User: The target is a carrier domain-containing protein from Actinomycetes, possibly just one domain of it: MKVSTQDQVAAVWRELLEVDTVAVDEDFFELGGHSMLAVQVLYRLTELTGVELELEDFFELGTVAEVAAELDRLRAGRPAAEPVFEGEL

The starting binder is this nanobody: DVQLVESGGGLVQAGGSLRLSCAASGFTISEDFMYWGRQAPGKGREWVSGIVGSRGVTAYASSVKGRFTISRDNAKNTLYLQMNNLKPEDTALYYCARLDLSDGYSFSEELTHWGQGTQVTVSS

Predicted starting complex, target first:
């Protein structure tokens, strides 16, 4: 049984915002989200996906669809044996 | 010792503007999670706007989006809230806050540092 990342993110939104439905392109903060709730969302998403999203990035993404896409990108791009040039700091 | 001091509140007529300031000491605001909240008499606290990280990414409650602008001056270690087109329902004690996430995403209200607030009263 497979649950899409978007479905996982939507479920977290519904639970924490206490809403029955969520449009995947509707902004977290417009749905009644706030800073401290965003932290709880990120904790839950890290727990569910194993991928840690920075709060700064969460603010910028803002929607179920965008957050899900970024989580999928991070999962697919995680280095197994190769250096990541974006980590050139 | 962390300290947040708000100023700039006052009495203003509907449609007017105010700029709130929050002077921070005991920490550097440039990489932290800072936000403005407000509390109307007899009501719970409402989050207004936040700014986070070194890139200064901002977010707003829907009730203020398009009217309020959060910003910071890292050289002065000061957070601002520009409030335009004020309405009577914006009347509240406005406070700034810091959410200390140095221990990751484990949330506790004990991790939040608060200012004492500055009163904004909007007359019709």
């Amino acid at each position: 049984m497979k649950v899409s990342t978007q479905d996982q993110v939507a479920a977290v939104w519904r639970e924490l915002l206490e809403v029955d439905t969520v449009a995947v392109d509707e902004d977290f903060f417009e749905l009644g989200g706030h800073s401290m709730l965003a932290v709880q969302v990120l904790y839950r998403l890290t727990e569910l996906t194993g991928v840690e999203l920075e709060l700064e990035d969460f603010f910028e993404l803002g929607t179920v669809a965008e957050v899900a896409a970024e989580l999928d990108r991070l999962r697919a791009g995680r280095p197994a044996a190769e250096p990541v040039f974006e980590g050139e700091l | 010792d962390v300290q947040l001091v708000e100023s700039g509140g006052g009495l203003v007529q509907a449609g007017g503007s105010l700029r709130l300031s929050c002077a921070a000491s005991g920490f550097t605001i440039s990489e932290d999670f800072m936000y403005w909240g407000r509390q109307a008499p007899g009501k719970g606290r409402e989050w207004v706007s936040g700014i986070v990280g070194s890139r200064g990414v901002t977010a707003y409650a829907s009730s203020v989006k398009g009217r309020f602008t959060i910003s910071r001056d890292n050289a002065k270690n000061t957070l601002y809230l520009q409030m335009n087109n004020l309405k009577p329902e914006d009347t509240a004690l406005y406070y700034c806050a810091r959410l200390d996430l140095s221990d990751g995403y484990s949330f506790s209200e004990e991790l939040t540092h608060w200012g004492q607030g500055t009163q904004v009263t909007v007359s019709s």

Where do they meet?

Expert: The site is mostly helical. The target offers a hydrophobic surface of F29, M36, V39, L42, Y43, L55 and F59, along with polar S35 and acidic E30, E56, D57 and E60. The nanobody's CDR1 faces target S35, CDR2 meets the stretch from target L55 to E60, and CDR3 lies along the helix carrying target M36 and V39.

Every structure here is computed rather than measured, as is every gain, loss or lack of change. Numbering runs sequentially along each chain and follows no antibody scheme.

User: What does the binder substitution F33->W do?

Expert: In CDR1, F33 rests against target S35, L55 and F59. With tryptophan the design ranks about the same, so the start remains the running best. The larger ring trades target F59 for V39, perhaps an even exchange.

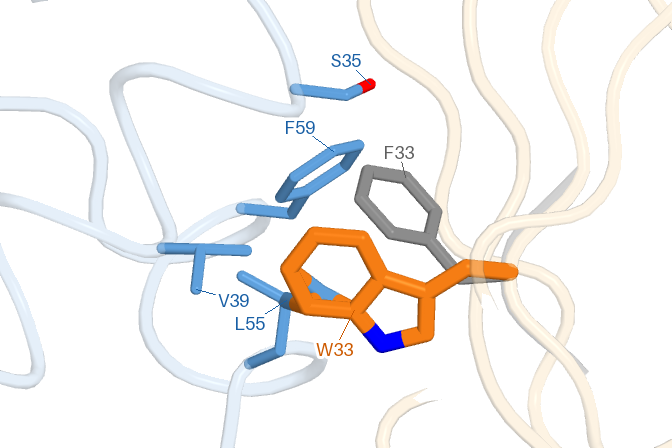
F33->W beside target S35, V39, L55 and F59, with the old side chain gray, the new one orange and target residues blue. Each close-up shows one of several predicted models, with close polar atoms joined by dashes; a bond that most other predictions lack is treated as absent in the text.

User: And Y105->F, in CDR3?

Expert: Y105 lies against target V39, L42 and Y43 and hydrogen-bonds to the backbone of target L53. Predicted affinity is essentially unchanged, and tyrosine stays. Phenylalanine lacks the hydroxyl and holds no lasting contact, so the contacts do not explain the tie.

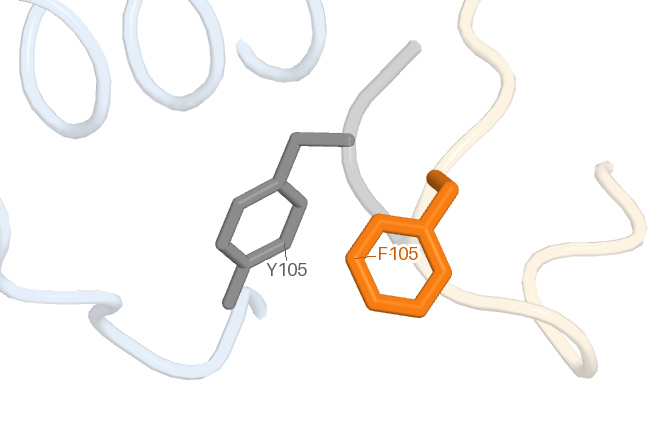
Y105->F, with the old binder superimposed on the new pose and no target residue near enough to draw.

User: What about V57->E?

Expert: V57, in CDR2, touches target E56, F59 and E60. This variant ranks lower and is dropped. It cannot be placed reliably on the target, but a negative charge would plausibly be repelled by those two glutamates.

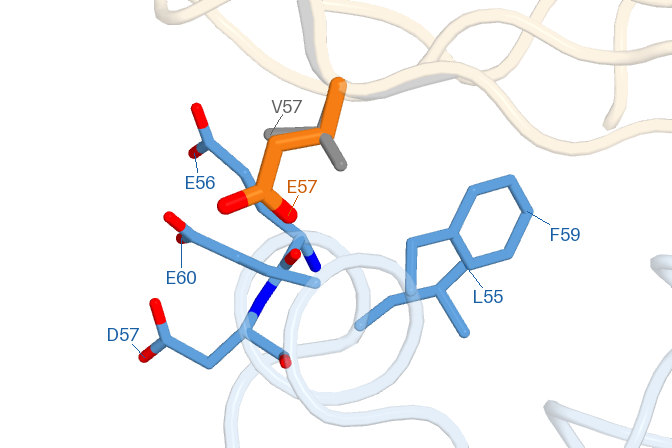
V57->E overlaid on the earlier pose, near target L55, E56, D57, F59 and E60.

User: Suppose S54->E and V57->I come together.

Expert: Binder S54, also in CDR2, only grazes target E56, while V57 meets target E56, F59 and E60. The double variant is predicted to bind more weakly, and neither substitution is kept. Its pose is uncertain, and this step alone cannot separate their effects.

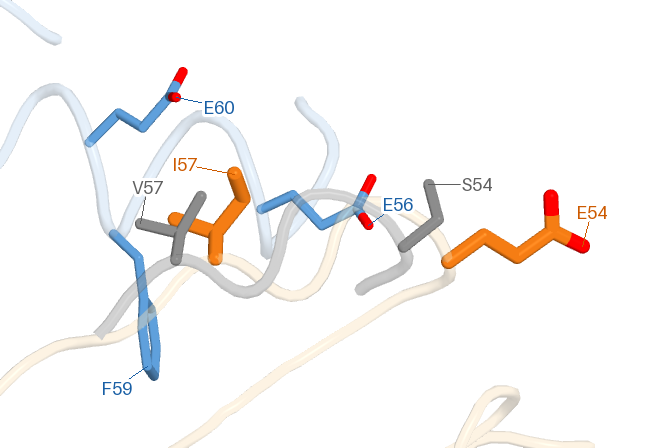
S54->E and V57->I with target E56, F59 and E60.

User: How does F33->L fare?

Expert: The F33 ring contacts target S35, L55 and F59. Leucine ranks higher and joins the running best. It keeps all three partners, and binder Y105 gains contact with target L55. A smaller hydrophobic side chain may let the neighboring loops settle more comfortably.

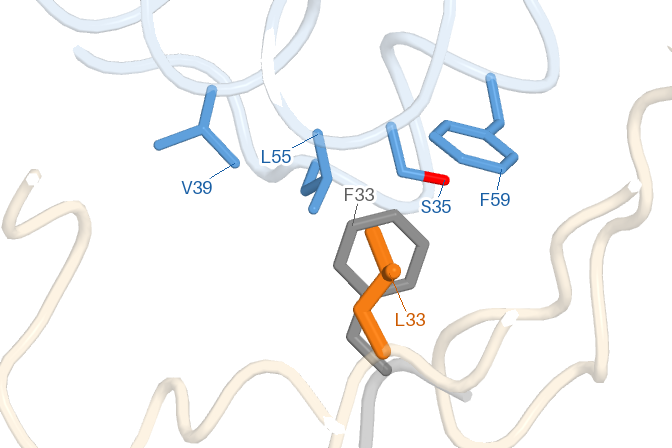
F33->L among target S35, V39, L55 and F59.

User: What happens with Y35->N?

Expert: In the running best, Y35 of CDR1 just brushes target S35 and M36. Predicted affinity is higher with asparagine, which is carried forward with L33. N35 hydrogen-bonds to target S35, and binder S62 picks up contact with target E30. A short amide probably suits the serine hydroxyl better than a bulky ring does.

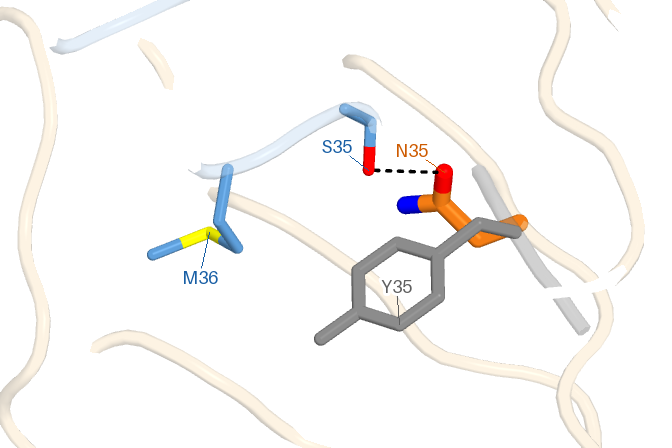
Y35->N next to target S35 and M36.

User: And Y105->I?

Expert: At this point Y105 makes only glancing contact with target V39 and Y43. The ranking hardly moves, so tyrosine is retained. Isoleucine sits more fully against both residues, which suggests that added contact here counts for little.

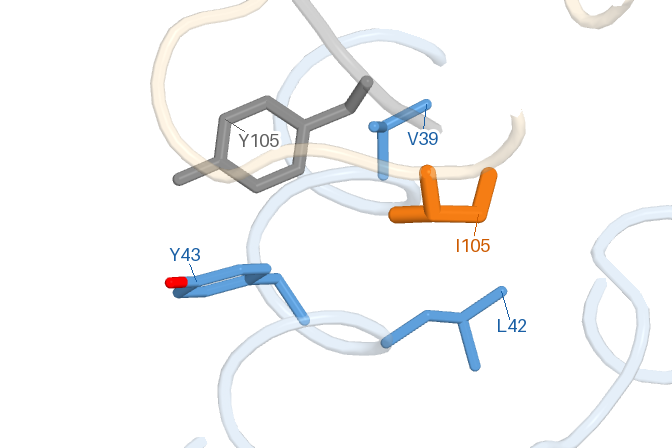
Y105->I near target V39, L42 and Y43, with the old binder superimposed on the new pose.

User: What does R55->G do in CDR2?

Expert: R55 lies against target E56, hydrogen-bonds to it through the backbone, and forms salt bridges with target E56, D57 and E60. The glycine variant is predicted to bind more weakly and is set aside. Its backbone bond survives, but the salt bridges vanish, as does a backbone bond from binder S54 to target E56. Losing a positive charge at this acidic patch is the likely cost.

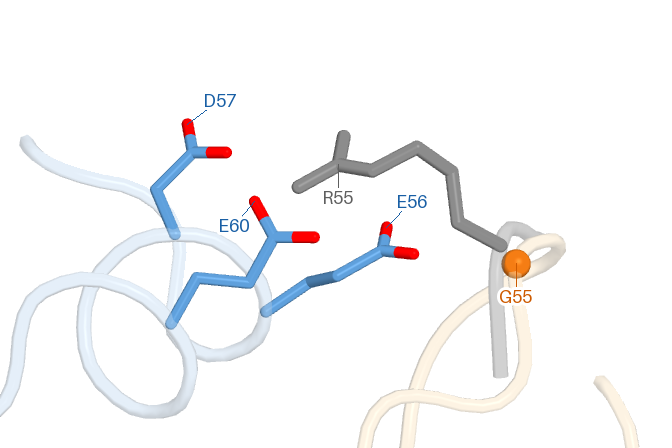
R55->G facing target E56, D57 and E60.

User: How about V57->L?

Expert: Valine sits against target E56, F59 and E60. Leucine ranks about level and is not adopted. It loses target F59, and binder S54 loses its bond to target E56, while binder F107 and E109 reach target L16 and V39, respectively. These shifts may cancel.

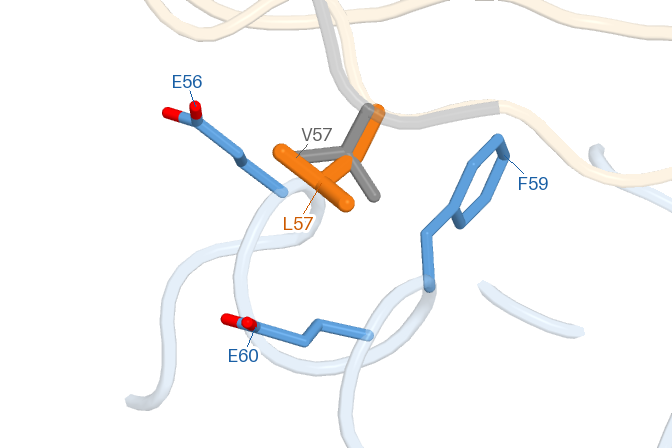
V57->L alongside target E56, F59 and E60.

User: What comes of G50->H?

Expert: G50, in CDR2, only skims target F59. Histidine ranks far lower, so glycine stays. The ring meets target F29 and F59 and hydrogen-bonds to target S35, and binder Y105 reaches target E52. However, binder L33 and A59 both lose target F59, and binder S62 loses target E30. The added bulk seems to wedge existing contacts apart.

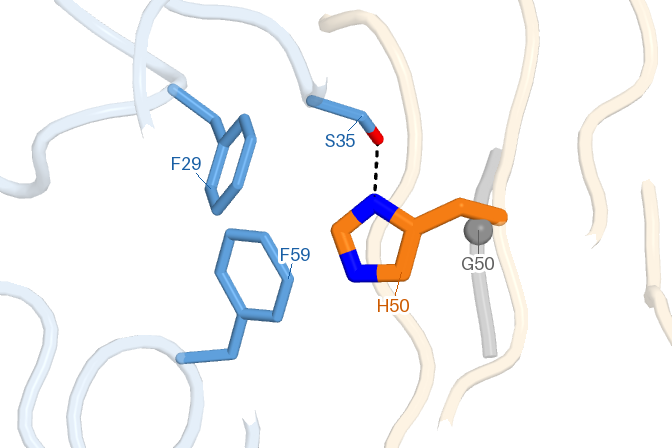
G50->H amid target F29, S35 and F59.

User: And S54->E by itself?

Expert: Here S54 hydrogen-bonds to target E56 through its backbone. Predicted affinity stays about the same, and serine remains. Glutamate makes the same bond, presumably because it needs no particular side chain.

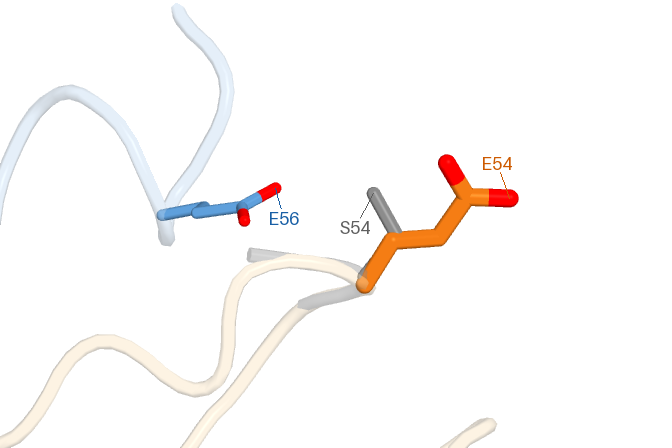
S54->E beside target E56.

User: What about G50->F?

Expert: Glycine has only faint contact with target F59. With phenylalanine the nanobody is predicted to bind far more weakly, and the running best stands. No dependable pose emerges. Taken with histidine, this suggests there is no room for a ring, whether polar or hydrophobic.

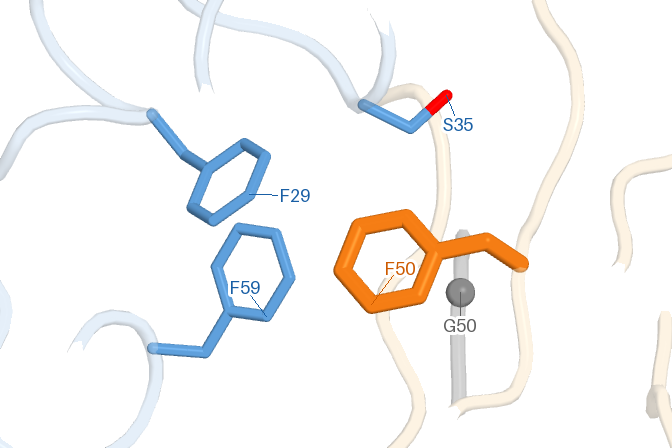
G50->F with target F29, S35 and F59.

User: How does G53->Y compare?

Expert: This CDR2 glycine lightly brushes target E56. Predicted affinity is much lower with tyrosine, which is discarded. The ring does rest on target E56, so the contacts leave the drop unexplained. The loop may need a backbone shape that glycine adopts more easily.

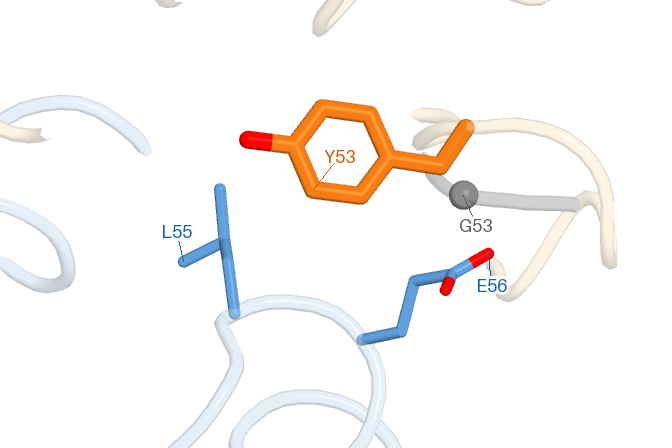
G53->Y near target L55 and E56.

User: And A59->M?

Expert: A59 of CDR2 nestles against target F29 and F59. The variant ranks far lower, leaving alanine in place. Methionine touches the same rings, but binder S62 loses target E30. The longer side chain probably overfills a space that fits a methyl group.

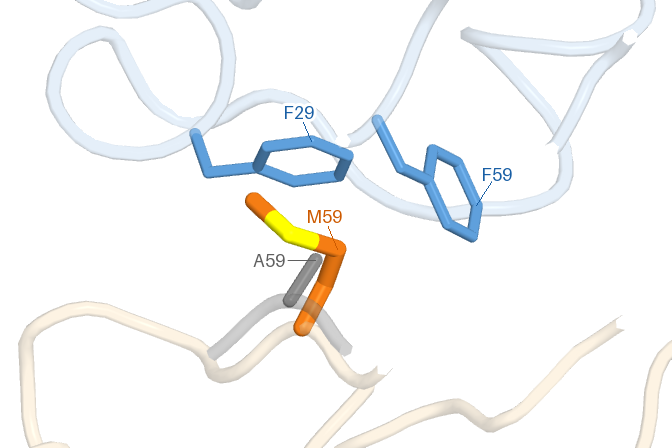
A59->M against target F29 and F59.

User: What do L99->F and F107->W do together?

Expert: Both are in CDR3, where L99 contacts target M36 and F107 contacts target M36 and Q40. The pair ranks higher and enters the running best. F99 covers target M36 and V39, W107 only skims target M36 and Q40, and binder Y105 regains its bond to the backbone of target L53. Better coverage of the helix may help, though this step credits neither substitution alone.

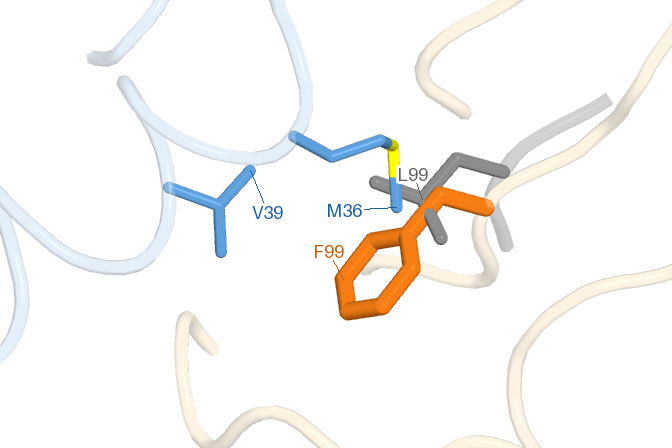
L99->F beside target M36 and V39.

User: What if F99->L follows, with W107 left in?

Expert: F99 lies across target M36 and V39. Predicted affinity is lower with leucine, so phenylalanine stays. Leucine reaches both residues too, but binder L101 loses target L55 and binder Y105 loses target Y43. This isolates a contribution from F99, whose ring may brace the rest of CDR3.

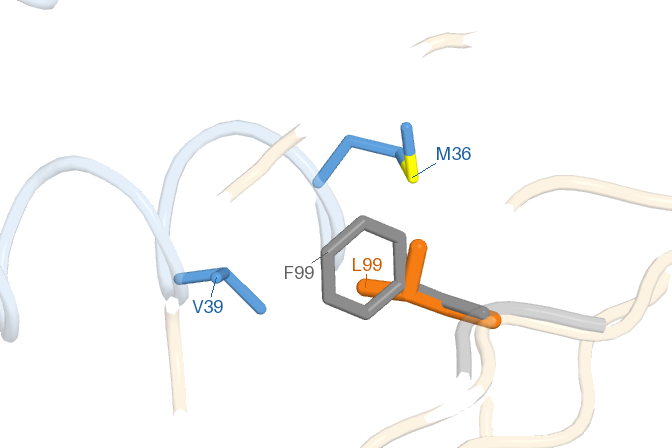
F99->L with target M36 and V39.

User: And V57->I on its own?

Expert: Valine still touches target E56, F59 and E60. Isoleucine ranks lower and is not kept. Its partners are identical, so they offer no explanation. Since leucine is tolerated, shape may matter more than size, with the stiffer isoleucine less able to accommodate its extra carbon.

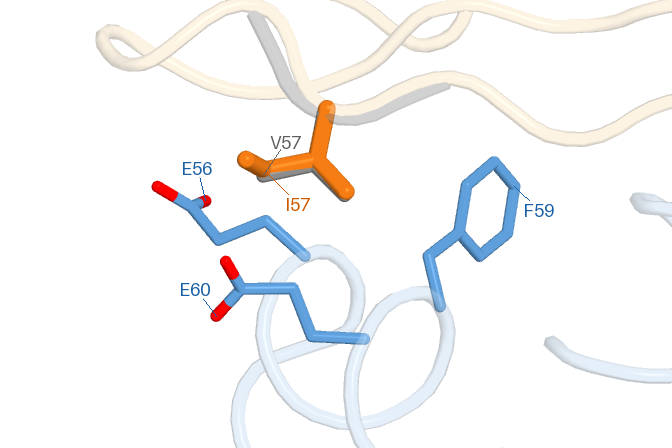
V57->I next to target E56, F59 and E60.

User: What happens with N35->Y plus G104->R?

Expert: N35 hydrogen-bonds to target S35, while G104 in CDR3 has no stable partner. The combination is predicted to bind more weakly and is dropped. Y35 leans on target S35 and M36 without that bond, R104 forms a salt bridge with target E54, and binder Y105 loses its hold on target V39 and L55. A cost from tyrosine would fit the earlier step at that position, but arginine's share is unknown.

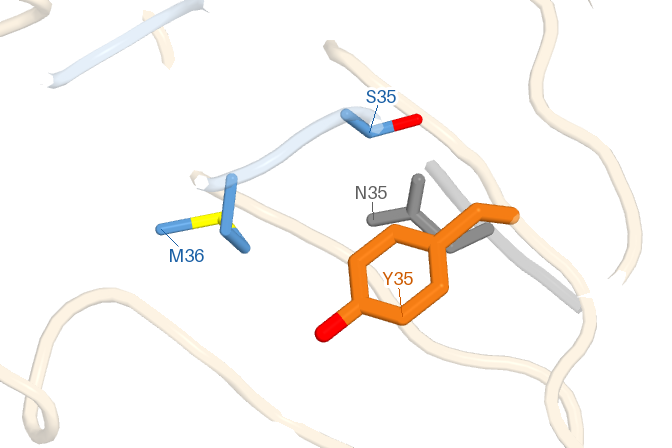
N35->Y beside target S35 and M36.

User: How does R55->V fare?

Expert: R55 pairs with target E56, D57 and E60 and has its backbone bond to E56. Valine ranks lower, so arginine stays. V55 has no persistent contact. Binder S54 and Y105 lose their bonds to target E56 and L53, and binder L101 loses target L55, although Y105 gains a bond to target E54. As with glycine, the missing charge is the likely cause.

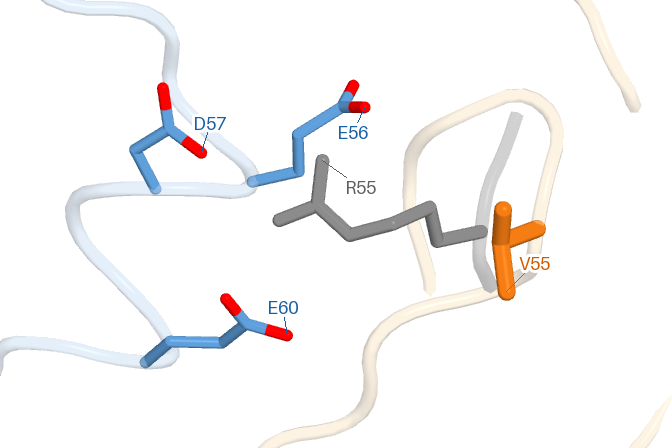
R55->V facing target E56, D57 and E60.

User: Which design ranks highest overall?

Expert: The one carrying F33->L, Y35->N, L99->F and F107->W. It ranks far higher than the start, and its interface is predicted with moderate confidence.

Its sequence is: DVQLVESGGGLVQAGGSLRLSCAASGFTISEDLMNWGRQAPGKGREWVSGIVGSRGVTAYASSVKGRFTISRDNAKNTLYLQMNNLKPEDTALYYCARFDLSDGYSWSEELTHWGQGTQVTVSS

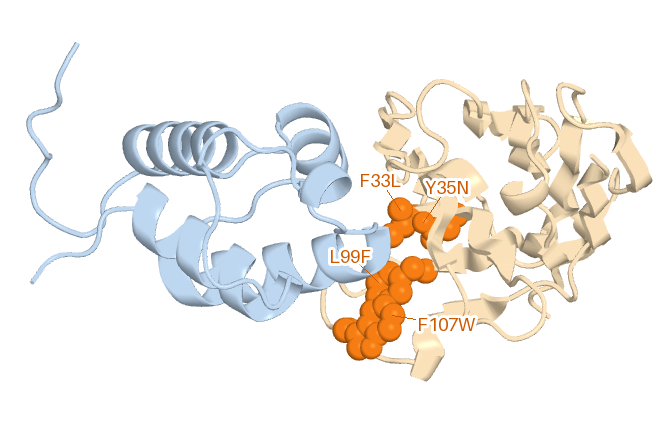
The whole final complex, with the target pale blue, the binder pale orange and side chains that differ from the start as orange spheres.

User: What does this target want from a binder?

Expert: The predictions favor modest hydrophobic side chains over target F29, L55 and F59, supplied by binder L33, V52, V57 and A59. At target S35 they favor a short hydrogen-bonding partner, binder N35. The acidic patch of target E56, D57 and E60 suits the long, positive R55 of the binder, and target M36 and V39 suit its aromatic F99.

In the binder's framework, W47 also hydrogen-bonds to target S35 and K65 pairs with target E30, but neither is varied. Binder positions 54 and 105 tolerate the single substitutions tried, and the value of W107 is unresolved.

The predictions argue most strongly against bulk at binder G50, G53 and A59, even where it adds contacts. They also disfavor removing the charge of binder R55, or replacing binder V57 with glutamate or isoleucine.